Q: The target is UPF0738 protein AWH56_015770 from Anaerobacillus: MAHKIEVTKLAVDEREVNVFVDHTELLLHKQIQPEGRMLADSDHIAFVYILDVDDDFIYVSFPEAVWKNLNKVLSDSLPIFLNVNEEIRVPLIQFQEELQYFISNIEENSNYGESMVQAVSKAFTFTR

The starting minibinder is: SLSLEEQLEQLREEHPEDFDEIKALLEEALEEAREAAEAAGEPLSVMTMMYFMLKAYKEYKKKKADNPEALDVFRQAQRIMLAMMQ

A: Every structure and outcome here comes from comparing computed models, and none is measured.

Q: The first step swaps L82F in binder helix 4, where leucine grazes target L39. Does it weaken or strengthen binding?

A: Neither; predicted binding is steady, so the starting design remains the baseline. F82 rests against target L39, but binder V46 and M47 leave that residue, perhaps offsetting the gain.

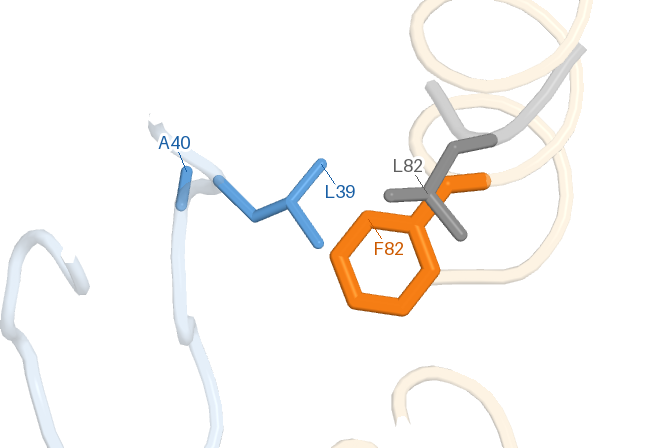
L82F is shown beside target L39 and A40, with the old side chain gray, the new one orange and target residues blue. Throughout, dashed lines are the polar contacts of just the one model drawn; the discussion ignores those that don't recur across predictions.

Q: Binder M53, in helix 3, has no stable contact. R75, in helix 4, hydrogen-bonds to target G36's backbone and lies against target R37. Can you tell me whether M53L with R75F damages the interface?

A: No, predicted binding benefits, and both swaps enter the baseline. F75 covers target R37, M38 and L39, while L53 stays out of contact. Replacing a repelling positive charge with a ring plausibly helps, though this step doesn't separate the swaps.

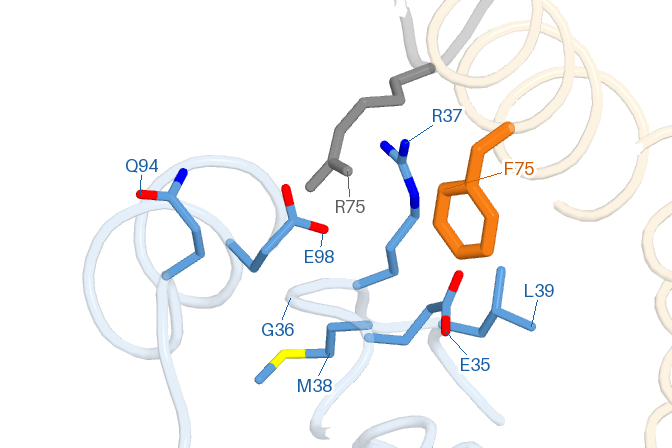
R75F is shown with target G36, R37, M38 and L39.

Q: Binder K58, in helix 3, hydrogen-bonds to target D55's backbone and forms a salt bridge with target D56. Would K58E make a stronger or weaker candidate?

A: Weaker, the predictions suggest, so lysine stays. E58 leans on target F57 but loses both polar links. This acidic patch probably disfavors another negative charge.

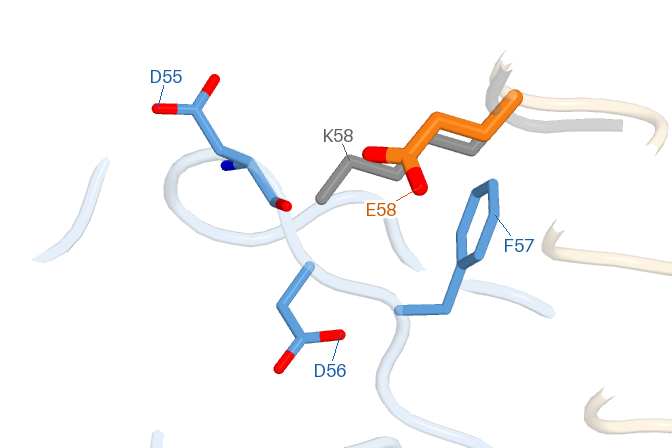
K58E is shown with target D55, D56 and F57.

Q: Binder L4, in helix 1, touches target N109 and N111, while F75 covers target R37 through L39. Does L4N with F75R help or hurt?

A: It hurts predicted binding, and neither is kept. N4 hydrogen-bonds to target N109, and R75 touches only target R37, which loses its salt bridge to binder D72. Renewed repulsion may contribute, but either swap could matter.

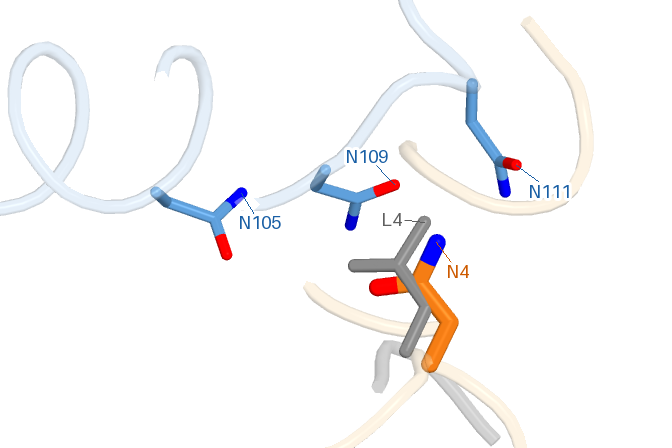
L4N is shown with target N105, N109 and N111.

Q: Binder L54, in helix 3, nestles against target L39, F57 and Y59, and binder L82 also meets that L39. Does L54K with L82Y weaken or strengthen binding?

A: It greatly weakens predicted binding, so the baseline stands. Y82 still meets target L39. K54 pairs with target D56 and retains only F57 of its former partners. A charge likely suits that hydrophobic patch poorly, although tyrosine may share the blame.

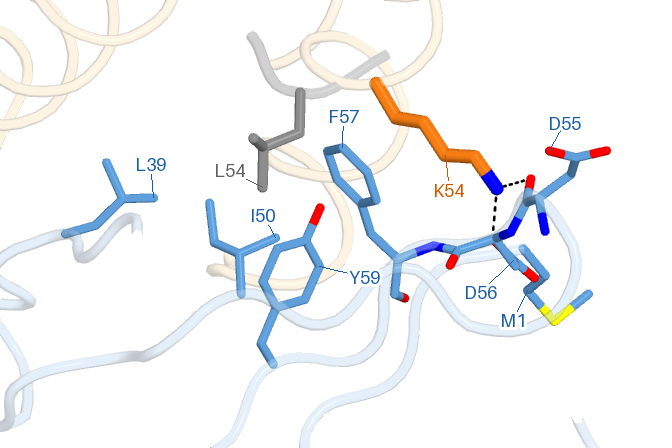
L54K is shown with target L39, D56, F57 and Y59.

Q: Binder M47, in helix 3, lies against target K4 and Y59. Can you tell me whether M47S damages the interface?

A: No, binding is expected to hold, though the swap isn't adopted. Serine only skims target D41, D43, H44 and Y59, suggesting that methionine's longer reach adds little.

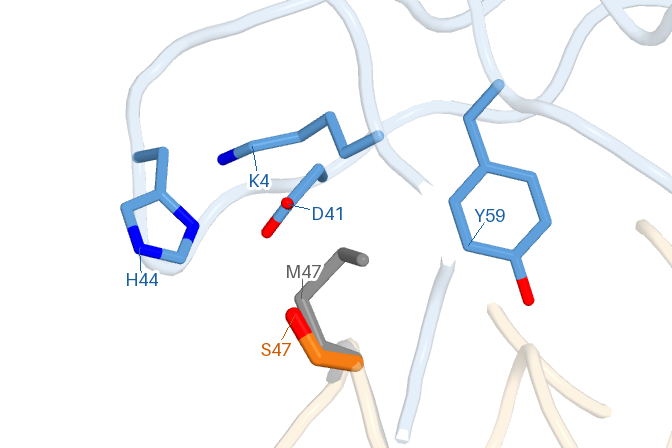
M47S is shown with target K4, D41, H44 and Y59.

Q: Binder K58 links to target D55 and D56, and F75 spans target R37 through L39. Would K58Y with F75D be a stronger or weaker candidate?

A: Weaker, by prediction, and both are dropped. Y58 hydrogen-bonds to target E35 and touches target F57. D75 reaches target Y101 but sits near target E98. That repulsion, the missing ring and the lost lysine salt bridge could each contribute.

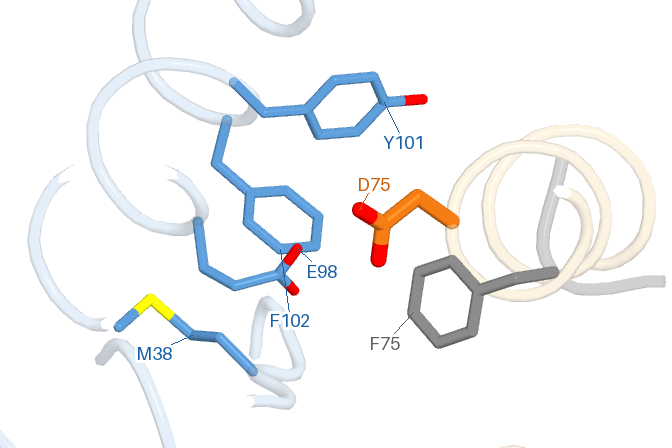
F75D is shown with target M38, E98, Y101 and F102, the old binder overlaid on the new pose.

Q: Binder A83, in helix 4, contacts target Y112. Does A83G help or hurt?

A: It helps predicted binding and joins the baseline. Glycine merely brushes target N111 and Y112, but binder L4 gains contact with Y112 and a backbone hydrogen bond to target N109. Binder Q7 also settles against target Y101. Removing the methyl group may let helix 1 sit closer.

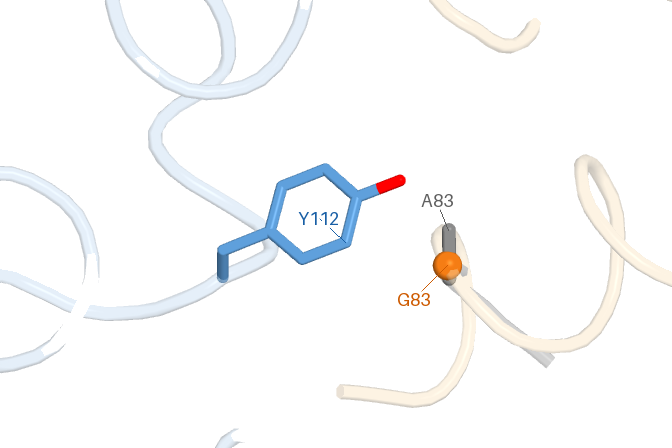
A83G is shown with target Y112.

Q: Binder L4 now touches target N109, N111 and Y112. Does L4N alone weaken or strengthen binding?

A: Neither; modelled binding is steady, and leucine stays. N4 hydrogen-bonds to target N105 and N109, perhaps compensating for lost packing. This points toward F75R as the earlier pair's problem, although the baseline has since changed.

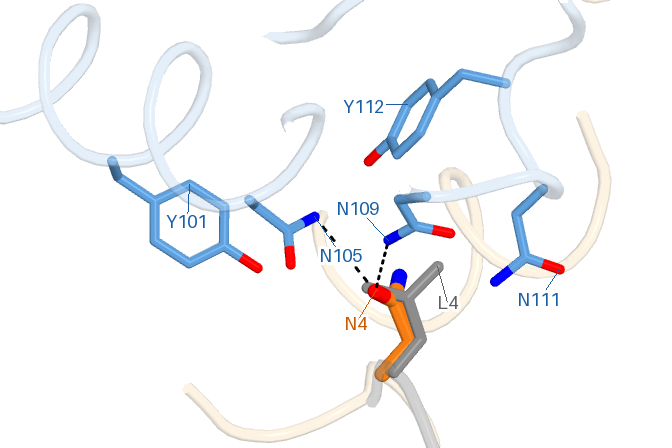
L4N is shown with target N105, N109, N111 and Y112.

Q: In binder helix 3, V46 meets target D41 and D43, while M50 reaches target L39, D41, V48 and Y59. Can you tell me whether V46M with M50V damages the interface?

A: Yes, predicted binding suffers badly, and neither carries forward. M46 keeps only target D43, and V50 only target L39 and Y59. Short, branched valine probably leaves a gap, but its effect isn't isolated.

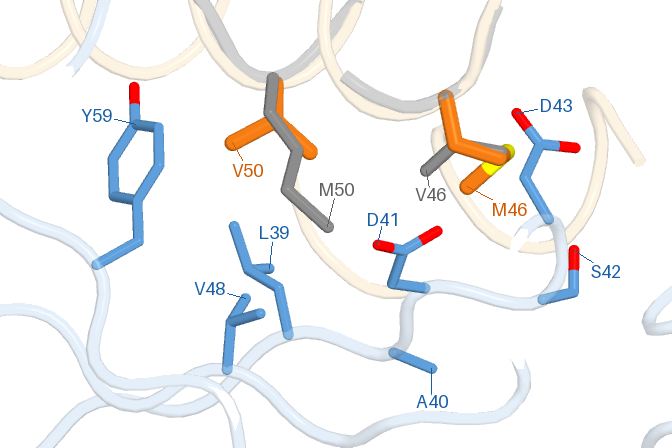
V46M and M50V are shown with target L39, D41, D43, V48 and Y59.

Q: Binder Q7, in helix 1, hydrogen-bonds to target Y101 and N105. D72, in helix 4, forms a salt bridge with target R37. Would Q7F with D72T be stronger or weaker?

A: Much weaker in the predictions, so the baseline holds. F7 finds no lasting partner, T72 hardly reaches target R37, and binder S1 and L4 lose hydrogen bonds. Removing polar links at two sites likely explains it, in unknown shares.

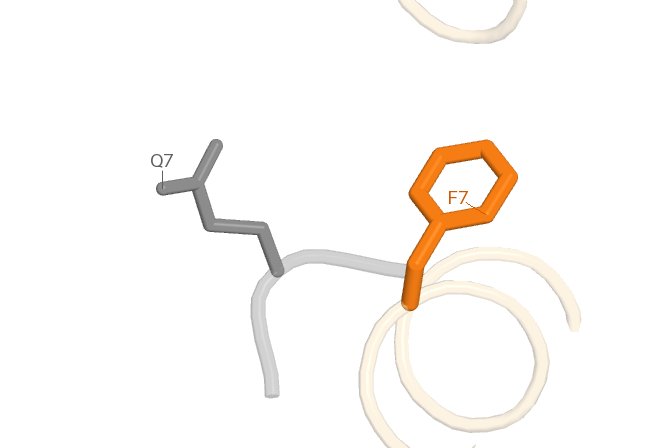
Q7F is shown with the old binder overlaid on the new pose and no target residue near enough to draw.

Q: Binder M85, in helix 4, makes no consistent target contact. Does M85Q help or hurt?

A: Neither, by prediction, and methionine remains. Glutamine doesn't engage the target either, which probably explains the indifference.

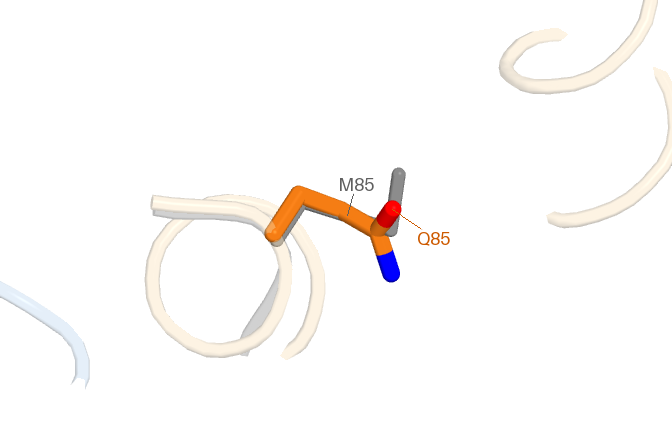
M85Q is shown with no target residue near enough to draw.

Q: Binder L71, in helix 4, grazes target R37. The terminal Q86 hydrogen-bonds to target A40's backbone and to target S42's backbone and side chain, and touches target Y112. Does L71G with Q86R weaken or strengthen binding?

A: It sharply weakens computed binding, so both are discarded. R86 bonds to target S42 and pairs with target D43, but loses the backbone bonds and the Y112 contact. G71 still grazes target R37. Arginine may fit less precisely, and glycine could loosen the helix.

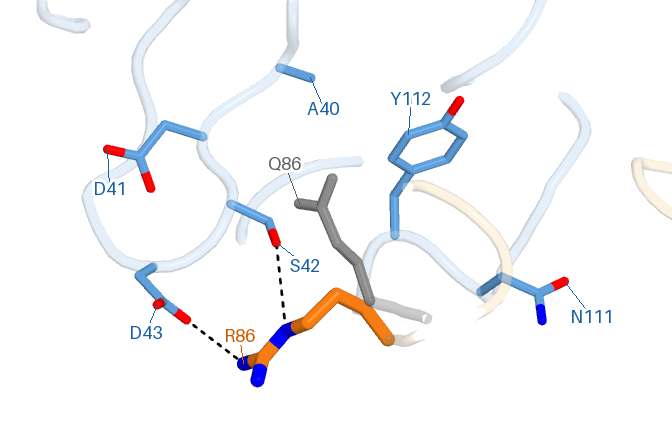
Q86R is shown with target A40, S42, D43 and Y112.

Q: Binder Y51, in helix 3, rests on target M1. Can you tell me whether Y51M damages the interface?

A: No, predicted binding holds, and the baseline is unchanged. M51 meets target Y59 instead, apparently an even trade.

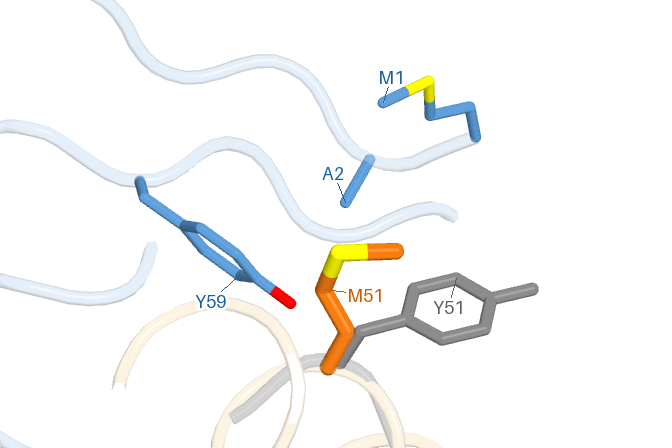
Y51M is shown with target M1, A2 and Y59.

Q: The binder's terminal S1 hydrogen-bonds to target E108, and L54 sits against target L39, F57 and Y59. Would S1Y with L54Y be a stronger or weaker candidate?

A: Far weaker, the models suggest, and neither is retained. Y1 touches target E108 without the hydrogen bond. Y54 contacts target D56 and F57, while binder K58 and K61 lose salt bridges. Tyrosine may be too bulky or polar at 54, though S1Y could also cost something.

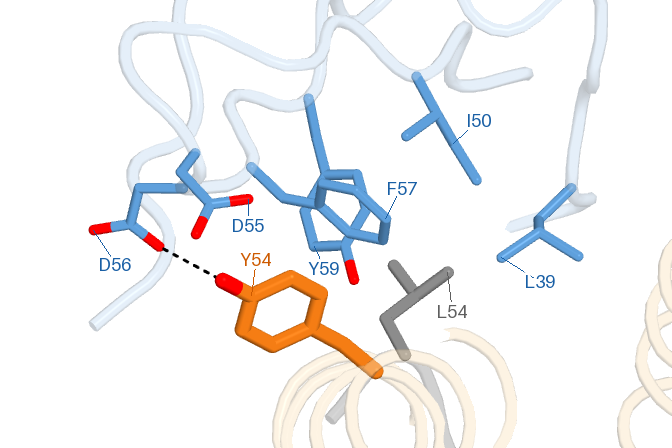
L54Y is shown with target L39, D56, F57 and Y59.

Q: In binder helix 4, L71 skims target R37 and Q78 has no stable partner. Does L71I with Q78L help or hurt?

A: It helps predicted binding, and both are kept. L78 settles onto target L39, I71 remains marginal, and binder Y57 gains contact with target E35 and a hydrogen bond to target R37. Extra hydrophobic cover is a plausible reason, though neither swap is tested alone.

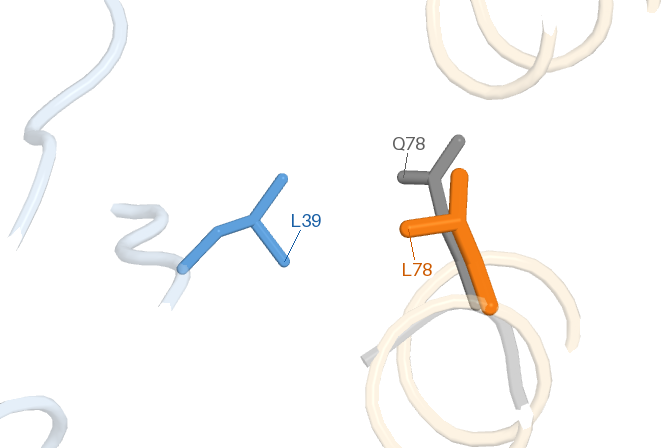
Q78L is shown with target L39.

Q: Which design is best overall?

A: The one carrying M53L, L71I, R75F, Q78L and A83G, predicted to bind far better than the start, with a confidently modelled interface: SLSLEEQLEQLREEHPEDFDEIKALLEEALEEAREAAEAAGEPLSVMTMMYFLLKAYKEYKKKKADNPEAIDVFFQALRIMLGMMQ

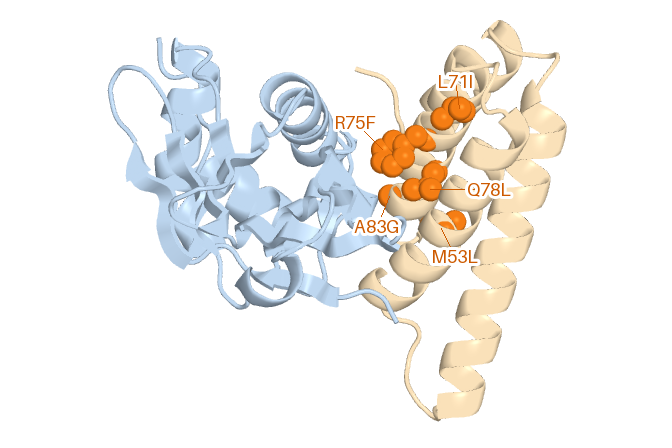
The final complex shows the target in pale blue, the binder in pale orange and the changed side chains as orange spheres.

Q: What does this target want from a binder?

A: The predictions favor hydrophobic cover over the target's strands, around L39, V48, F57 and Y59. The binder supplies it with a long methionine at 50, leucines at 54, 78 and 82, and phenylalanine at 75.

Around that core, they favor matched polar partners: binder K58 with target D56, D72 with target R37, Q7 with target Y101 and N105, and Q86 with target A40 and S42. Glycine is preferred to alanine at binder position 83, while 4, 47, 51, 82 and 85 tolerate the single swaps tried.

They disfavor a negative charge at binder position 58. Less certainly, because these swaps come in pairs, they also disfavor either charge at 75, lysine or tyrosine at 54, a short side chain at 50, and replacing the polar partners at 7, 72 and 86.